# Substitutions in a helical minibinder against a YCII-related domain

A proline set within a helix, among arginines and glutamates, is the most distinctive residue of the site examined on this YCII-related domain-containing protein from Actinomycetes. All structures and binding changes described here were computed, and none was measured.

Target sequence: MRMAYFAVQYVYSSDAELVARVRPEHRVYLRSLVEAGSLKASGPYVGADRDSALLIFSADNVDQVRALVADDPMSVNDVLDSLTITEWNPLLGVFAS

Starting binder, 81 residues: PEENLSPEDREKVEAQRELLRILAPIMAYFRARKREFKALARANGGLTPEERRQAEREDEIAAEIARIGDRLLDALEPDSQ

Predicted starting complex, target first:
């Protein structure tokens, strides 16, 4: 079975105090996904207009990614203003097959 | 690399990693509880005072556990903030 990659983009609430309160749990959650192999990369955008991040998932299908994102403390605590999930086909670079 | 650590330091790192593995499902439990309280509030137009107090207590416990996890991550991956 062939795994696929997914680009997930978070835009965080402008309430920085709320985001900061959730970040410790979010860090532990994301680390567990890295160890499981389902999260390949995660980091904030630098210089963006809004506090936002890119996460690169590896999963069988988009529904698995939706479930993983739904269980993210950032989702559970309603600190995401927007969330997008887009299948991503890495043709070149370290993710290319 | 881990192979360059003393035996004592390798044992400490492994213990810290094991603690994180234990904390993750505990934190997941409290996340599920939070979702349950949110569903209850939606179904009933809010939480009762007793339900609200319990939800707040569970949030406080979960926050303490998350802080422990955050400190363990800082010790293992100090540049991963």
């Amino acid at each position: 079975m062939r795994m696929a990659y997914f680009a997930v983009q978070y835009v965080y609430s402008s309430d920085a105090e709320l985001v900061a309160r959730v970040r410790p749990e979010h860090r532990v959650y994301l680390r567990s996904l890295v160890e499981a192999g389902s999260l390949k990369a995660s980091g904030p955008y630098v210089g963006a207009d809004r506090d936002s991040a890119l996460l690169i998932f590896s999963a069988d299908n988009v529904d698995q990614v939706r479930a993983l994102v739904a269980d993210d403390p950032m989702s559970v605590n309603d600190v995401l203003d927007s969330l997008t999930i887009t299948e991503w086909n890495p043709l070149l670079g370290v993710f290319a097959s | 690399p881990e192979e360059n650590l003393s035996p004592e330091d390798r044992e400490k790192v492994e213990a810290q990693r094991e603690l994180l593995r234990i904390l993750a499902p505990i934190m997941a439990y409290f996340r599920a509880r939070k979702r349950e309280f949110k569903a209850l509030a939606r179904a009933n137009g809010g939480l009762t005072p007793e339900e609200r107090r319990q939800a707040e207590r569970e949030d406080e416990i979960a926050a303490e556990i998350a802080r422990i996890g955050d400190r363990l991550l800082d010790a293992l991956e100090p540049d991963s903030q």

In the starting design, the binder's first helix placed Leu20 and Met27 against target Val28, while its Arg31, Lys34, Arg35 and Lys38 met the target stretch from Asp71 to Asp78. On the second helix, binder Ala66 lay against target Pro24 and Glu25, and Asp70 and Asp74 formed salt bridges with target Arg27. Each variant was built on the running best, initially this design.

## 1. Arg35Lys/Leu73Ser

With Arg35Lys/Leu73Ser engineered into the binder, the target was predicted to find it a looser partner. On the first helix, Lys35 kept the salt bridge to target Asp71 and added contact with Val76. On the second, Leu73 had rested against target Arg27, Val28 and Arg31, whereas serine only grazed Arg31. Lost nonpolar packing was the likelier cause, although neither substitution was isolated.

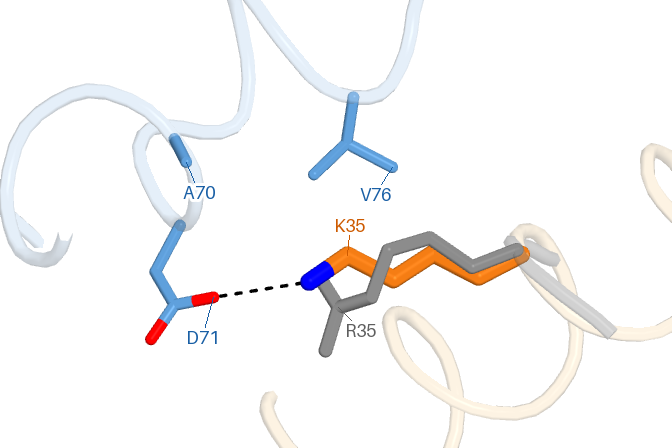
Arg35Lys near target Ala70, Asp71 and Val76, with the old side chain gray, the new one orange and target residues blue. In every panel, a dashed line is a polar contact in that particular model; the description keeps to bonds found in a majority of the models.

## 2. Asp74Ala/Gln81Trp

The binder with Asp74Ala/Gln81Trp was expected to bind more avidly than the running best, and replaced it. Ala74 gave up the salt bridge to target Arg27, and the terminal Trp81 made no lasting contact. Elsewhere, binder Arg17 gained a salt bridge to target Glu35 and Leu20 reached target Arg31, while some packing by binder Met27, Arg31 and Leu73 was lost. The benefit may have come from this resettling.

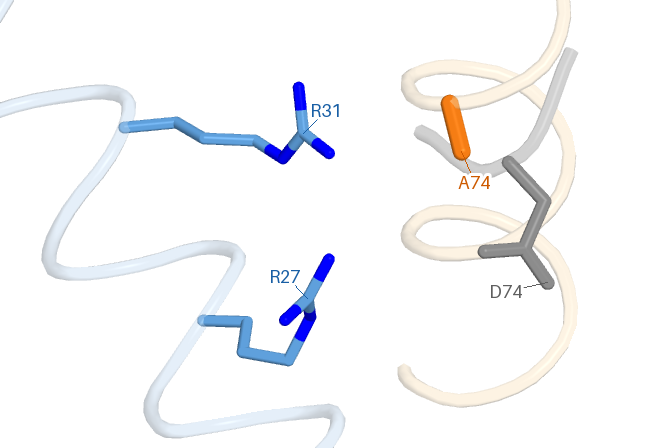
Asp74Ala with target Arg27 and Arg31.

## 3. Arg17His/Lys38Arg

Once the binder acquired Arg17His/Lys38Arg, the modelled complex was far less stable, and no reliable pose emerged. Both positions lay on the first helix: Arg17 had paired with target Glu35, and Lys38 with Asp78 and the backbone of Val76. Histidine is shorter than arginine and mostly uncharged, and arginine has a broader tip than lysine, so either pairing could have suffered.

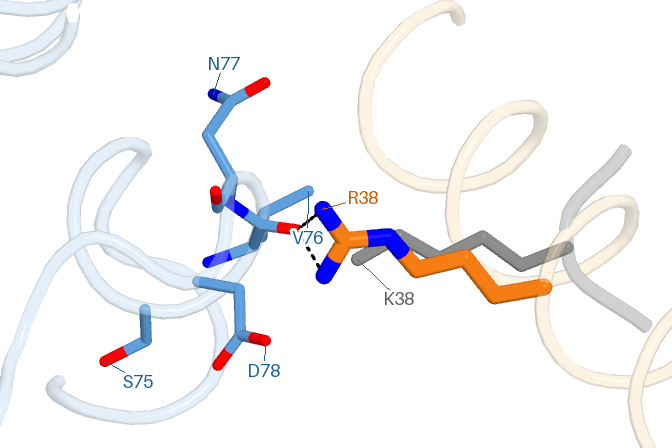
Lys38Arg with target Ser75, Val76, Asn77 and Asp78.

## 4. Leu20Gln/Glu77Leu

For predicted binding, Leu20Gln/Glu77Leu was strongly detrimental, leaving the binder's placement uncertain. Leu20 had packed against target Arg31 and Ser32, and Glu77, in the binder's tail, had formed a salt bridge with the same arginine. The pair made a nonpolar contact polar and removed a complementary charge, either of which might have been responsible.

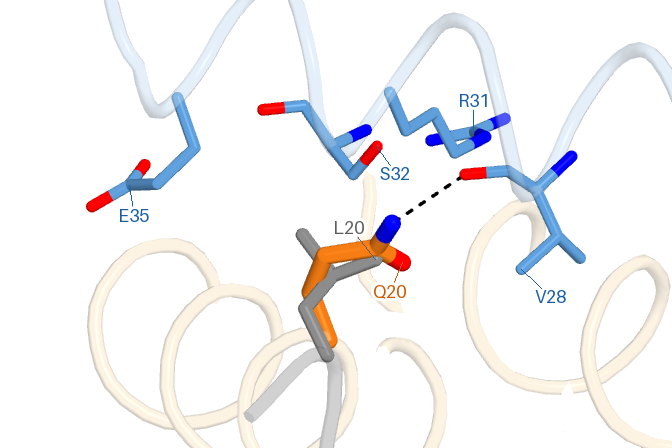
Leu20Gln with target Val28, Arg31, Ser32 and Glu35.

## 5. Ala24Gln/Lys34Leu

Ala24Gln/Lys34Leu made the binder far inferior to the running best in computed binding. On the first helix, Gln24 pressed against target Ser32, which alanine had only brushed. Leu34 retained contact with target Val76 but could not donate lysine's hydrogen bond to Asn77. Binder Arg17 also parted from target Glu35, suggesting a shift along the helix.

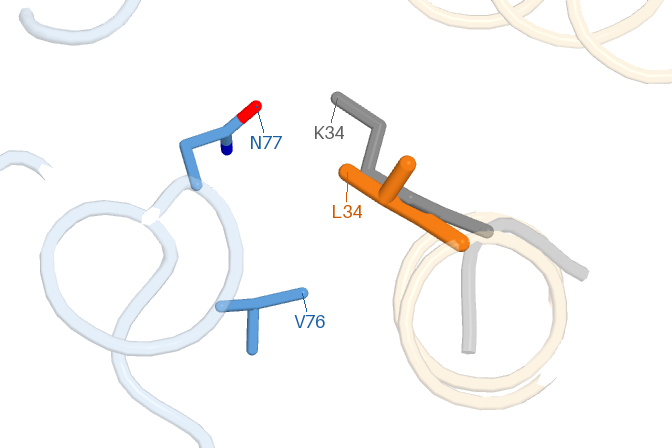
Lys34Leu with target Val76 and Asn77.

## 6. Leu23Phe/Ala66His

For Leu23Phe/Ala66His, predicted affinity was much lower than that of the running best, with no dependable arrangement of the complex. Binder Leu23 had touched target Val28, and Ala66 had sat against Pro24 and Glu25. Both substitutions put rings where smaller side chains already met the target helix, so crowding was plausible.

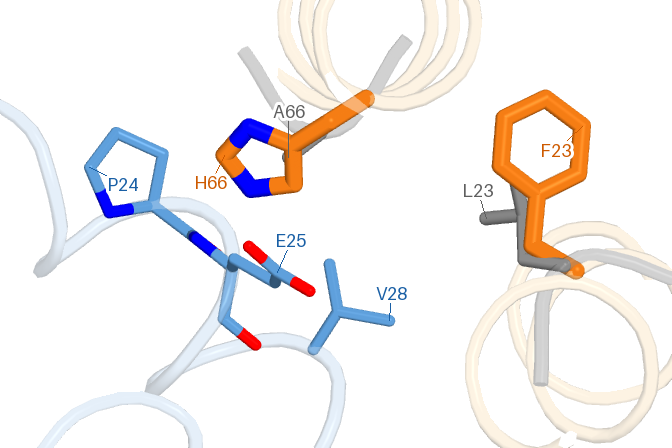
Ala66His and Leu23Phe with target Pro24, Glu25 and Val28.

## 7. Pro1Ser/Glu51Gln/Ala74Asp

Given Pro1Ser/Glu51Gln/Ala74Asp, the binder became a looser partner in the model. Binder positions 1 and 51 had no sustained target contact before or after. Asp74 recovered its salt bridge to target Arg27, but binder Arg17 lost Glu35 and Leu20 slid from target Arg31 to Val28. The restored charge pair apparently did not compensate in this setting.

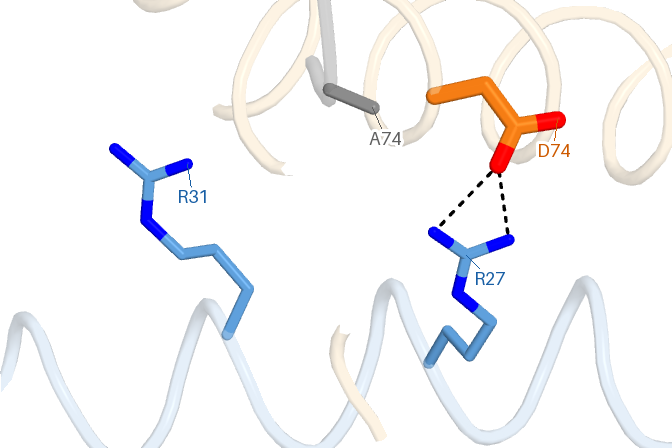
Ala74Asp with target Arg27 and Arg31.

## 8. Ala63Arg/Asp70Asn

The binder carrying Ala63Arg/Asp70Asn was predicted to bind more avidly and became the running best. On the second helix, Arg63 packed against target Arg21, which alanine had not reached, despite their like charges. Asn70 exchanged aspartate's salt bridge to target Arg27 for a hydrogen bond to the Pro24 backbone, which an amide can donate and a carboxylate cannot. Binder Arg67 also settled onto Pro24, though Leu73 left Val28. Either substitution could have contributed.

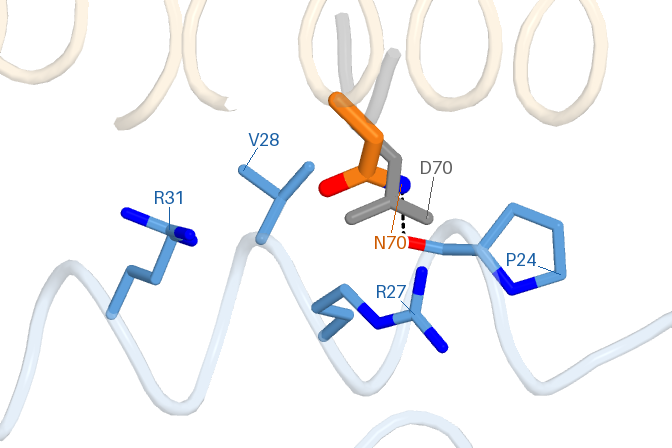
Asp70Asn with target Pro24, Arg27, Val28 and Arg31.

## 9. Leu20Ala/Lys38Met/Ala66Ile

With Leu20Ala/Lys38Met/Ala66Ile, the complex was computed to be much less stable, and its geometry could not be trusted. Ala20 shortened the side chain that had met target Arg31, Met38 removed the charge facing Asp78, and Ile66 added branched bulk against Pro24 and Glu25. Each was a credible liability, and their effects could not be separated.

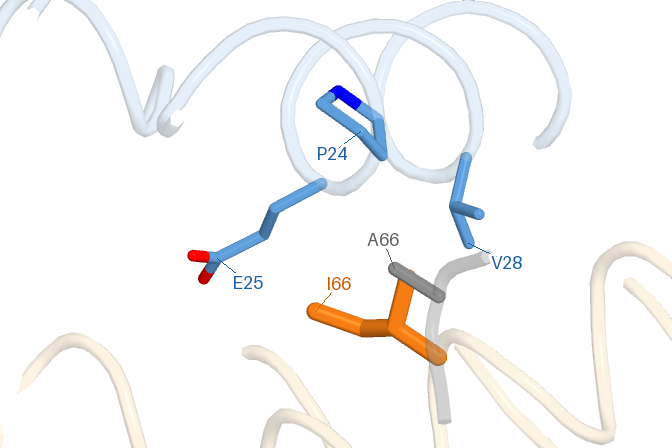
Ala66Ile with target Pro24, Glu25 and Val28.

## 10. Arg17His/Met27Ile/Arg63Trp

Arg17His/Met27Ile/Arg63Trp was highly detrimental to modelled binding. His17 still touched target Glu35, but without a salt bridge. Ile27 added target Val28 to methionine's contact with Glu25, and Trp63 covered Arg21 and Pro24. Meanwhile, binder Arg31 lost its salt bridge to target Asp71, and Arg67 left Pro24. The extra nonpolar contact seemingly could not offset these losses.

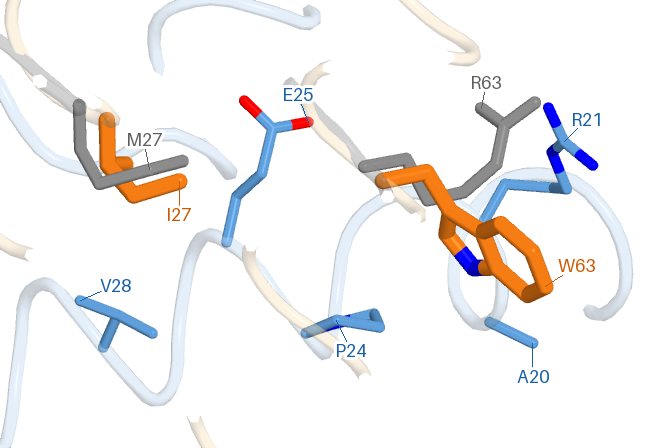
Arg63Trp and Met27Ile with target Ala20, Arg21, Pro24, Glu25 and Val28.

## 11. Leu20Arg

Leu20Arg alone left the binder far inferior in predicted binding, without a credible pose. Leucine had rested against target Arg31, and the substitution would bring a longer, positive side chain to that positive residue. Together with the glutamine and alanine variants, this suggested that the position needed a sizeable nonpolar group.

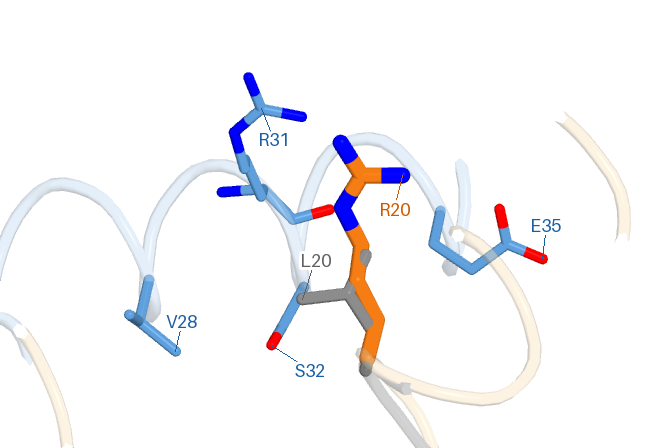
Leu20Arg laid onto the earlier design's pose, with target Val28, Arg31, Ser32 and Glu35.

## 12. Ala74Asp

With Ala74Asp by itself, computed affinity was higher, and the variant became the running best. Alanine had made no steady contact, whereas aspartate formed salt bridges with target Arg27 and Arg31. In variant 7, the same substitution had come with two others and had bridged only to Arg27. Binder Asp70 had since become asparagine, perhaps leaving more use for a negative charge nearby.

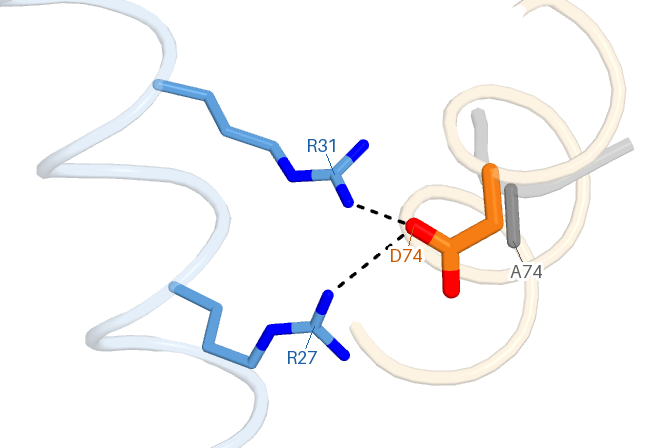
Ala74Asp with target Arg27 and Arg31.

## 13. Arg42Lys/Arg67Glu

With Arg42Lys/Arg67Glu introduced, the target was expected to find the binder a much looser partner. Binder position 42 remained out of steady contact, while the shorter Glu67 only skimmed target Pro24, where arginine had packed. On the first helix, Arg17 lost target Glu35 to binder Arg21 and approached the like-charged target Arg31. Reduced cover of the proline and this rearrangement may both have mattered.

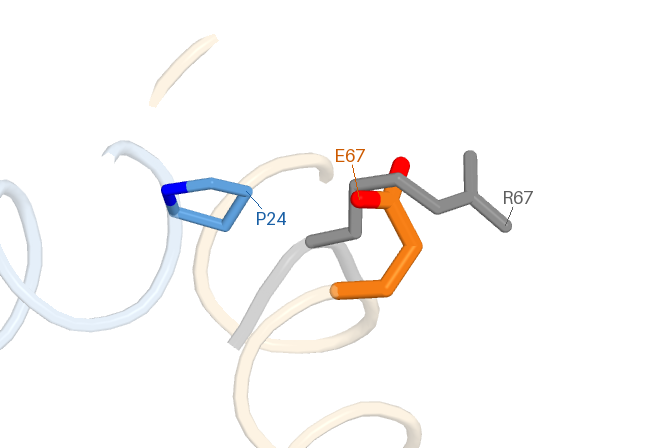
Arg67Glu with target Pro24.

## 14. Lys34Gln

The Lys34Gln binder was predicted to bind less avidly than the running best. Glutamine preserved both the packing on target Val76 and the hydrogen bond to Asn77, so the contacts did not explain the decline. Loss of positive charge near an acidic part of the target was one possibility.

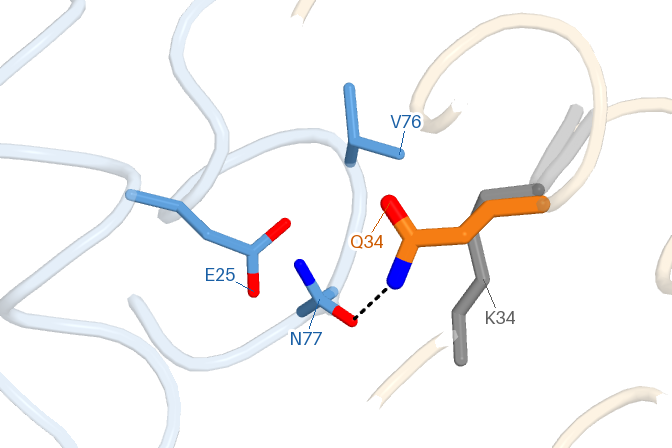
Lys34Gln with target Glu25, Val76 and Asn77.

## 15. Arg31Lys/Arg63Glu

After the binder acquired Arg31Lys/Arg63Glu, the modelled complex was far less stable. Binder Arg31 had packed against target Tyr29, Asp71 and Pro73 and formed a salt bridge with Asp71; lysine kept only the hydrogen bond to that residue's backbone. Glu63 touched target Arg21 without forming a salt bridge, and lost Pro24. Arginine's reach and flat tip probably suited these sites better, though the two effects were not separated.

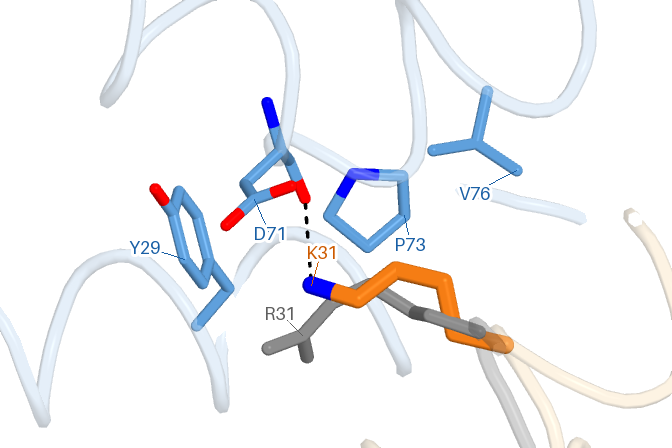
Arg31Lys with target Tyr29, Asp71, Pro73 and Val76.

## 16. Glu60Ala

For computed binding, Glu60Ala was severely detrimental. Neither residue at this second-helix position made steady target contact. Nevertheless, binder Arg17 lost target Glu35 and Leu20 lost target Arg31, while Lys34 and Asn70 gained contacts. The effect was presumably indirect, and the contacts did not reveal its origin.

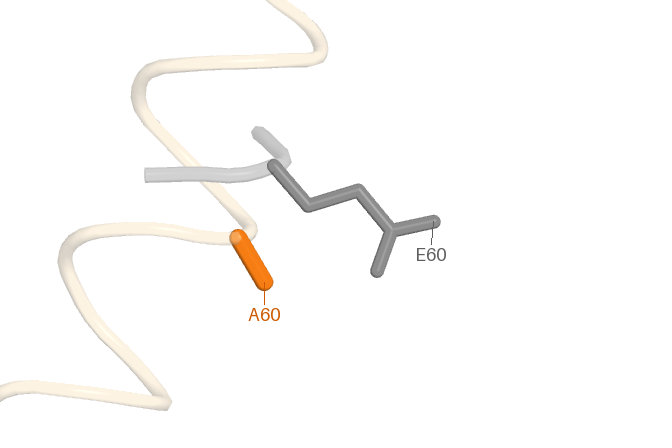
Glu60Ala, with no target residue close enough to be drawn.

## 17. Ala32Pro/Lys34Arg

Ala32Pro/Lys34Arg made the binder inferior to the running best in predicted binding. Arg34 kept lysine's contacts and added a salt bridge to target Glu25. However, binder Arg31 lost target Tyr29 and Pro73, and Lys38 lost its hydrogen bond to the Val76 backbone. Binder Pro32 did not engage the target but may have distorted the first helix, so the arginine could not be judged separately.

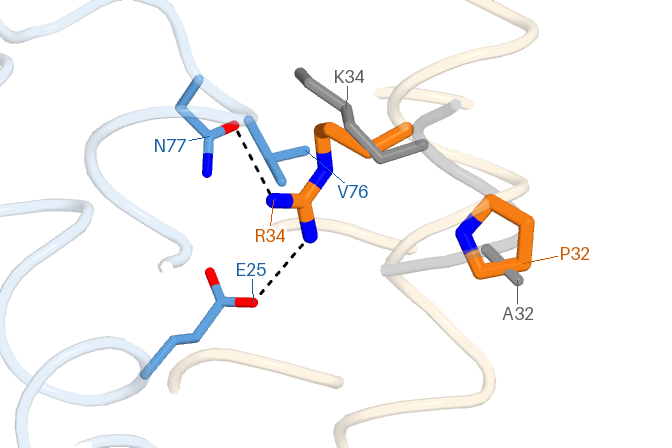
Lys34Arg and Ala32Pro with target Glu25, Val76 and Asn77.

## 18. Arg63Ala

For Arg63Ala, predicted affinity was much lower. Alanine lost the packing against target Arg21 and Pro24, and binder Leu20 also left target Ser32. This single substitution indicated that the arginine's packing probably outweighed any repulsion from Arg21, and supported a role for it in variant 8.

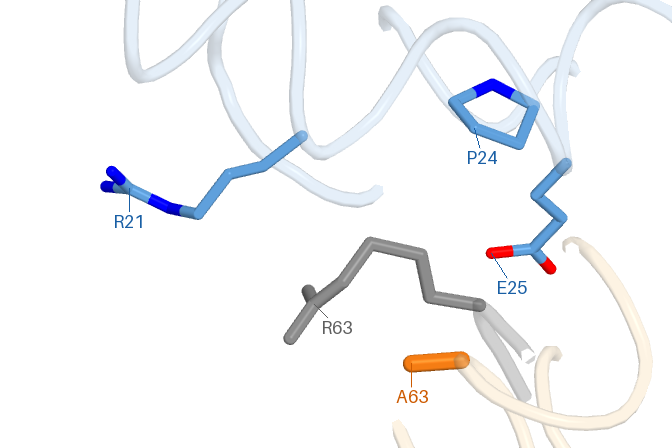
Arg63Ala with target Arg21, Pro24 and Glu25.

## 19. Gln16Arg/Ala24Ser/Ala55Met

With Gln16Arg/Ala24Ser/Ala55Met, the binder was a tighter partner in the model and became the running best. Arg16 approached the like-charged target Arg31, where glutamine had made no steady contact. Ser24, like alanine, only brushed target Ser32, and Met55 stayed clear of the target. Binder Ala62 gained packing on target Glu25, but the contacts offered little explanation for the improvement.

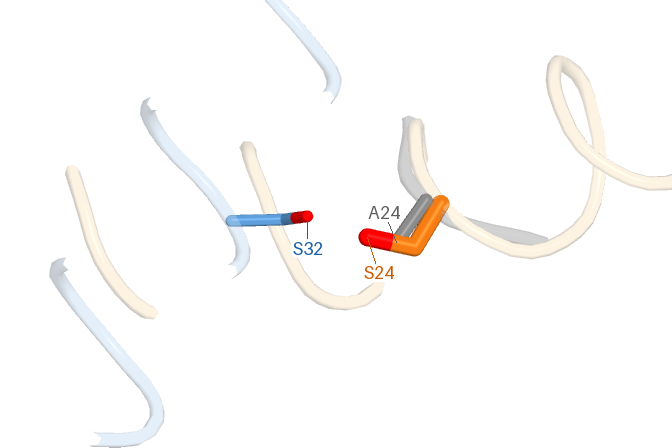
Ala24Ser with target Ser32.

## The final design and the target's preferences

Variant 19 was the best overall, with a confidently modelled interface and far better predicted binding than the starting design. It carried Gln16Arg/Ala24Ser/Ala55Met/Ala63Arg/Asp70Asn/Gln81Trp, with Asp74 restored.

Final binder: PEENLSPEDREKVEARRELLRILSPIMAYFRARKREFKALARANGGLTPEERRQMEREDEIAREIARIGNRLLDALEPDSW

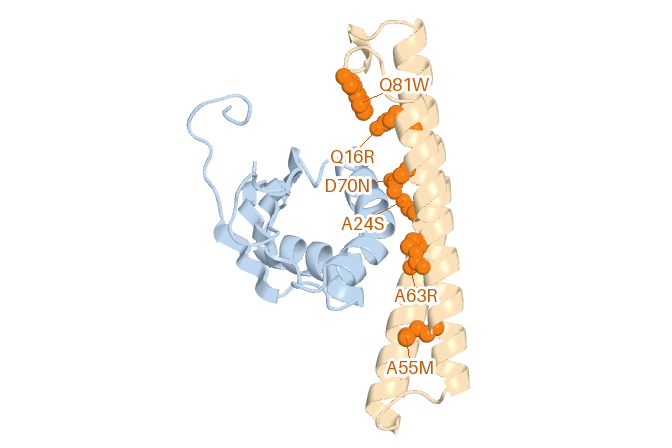
The final complex, with the target pale blue, the binder pale orange and side chains that differ from the start as orange spheres.

On the binder's first helix, the predictions favored leucine at position 20, against target Arg31, Ser32 and Glu35, and lysine over glutamine at 34, against Val76 and Asn77. The better designs also kept Arg17 paired with target Glu35, Arg31 and Arg35 with Asp71, and Lys38 with Asp78, although these positions were changed only in combinations.

On the second helix, the predictions favored arginine at 63, against target Arg21 and Pro24, and aspartate at 74, facing target Arg27 and Arg31, once Arg63 and Asn70 were present. Less direct evidence supported a small residue at 66, a long one at 67 and a hydrogen-bond donor at 70, all around target Pro24, together with leucine at 73.

The predictions argued against charging or shrinking binder Leu20, adding bulk at 66, shortening Arg63, placing proline within the first helix, and removing Glu60 despite its lack of target contact. Overall, they favored complementary charges backed by close side-chain packing along the target helix bearing Pro24.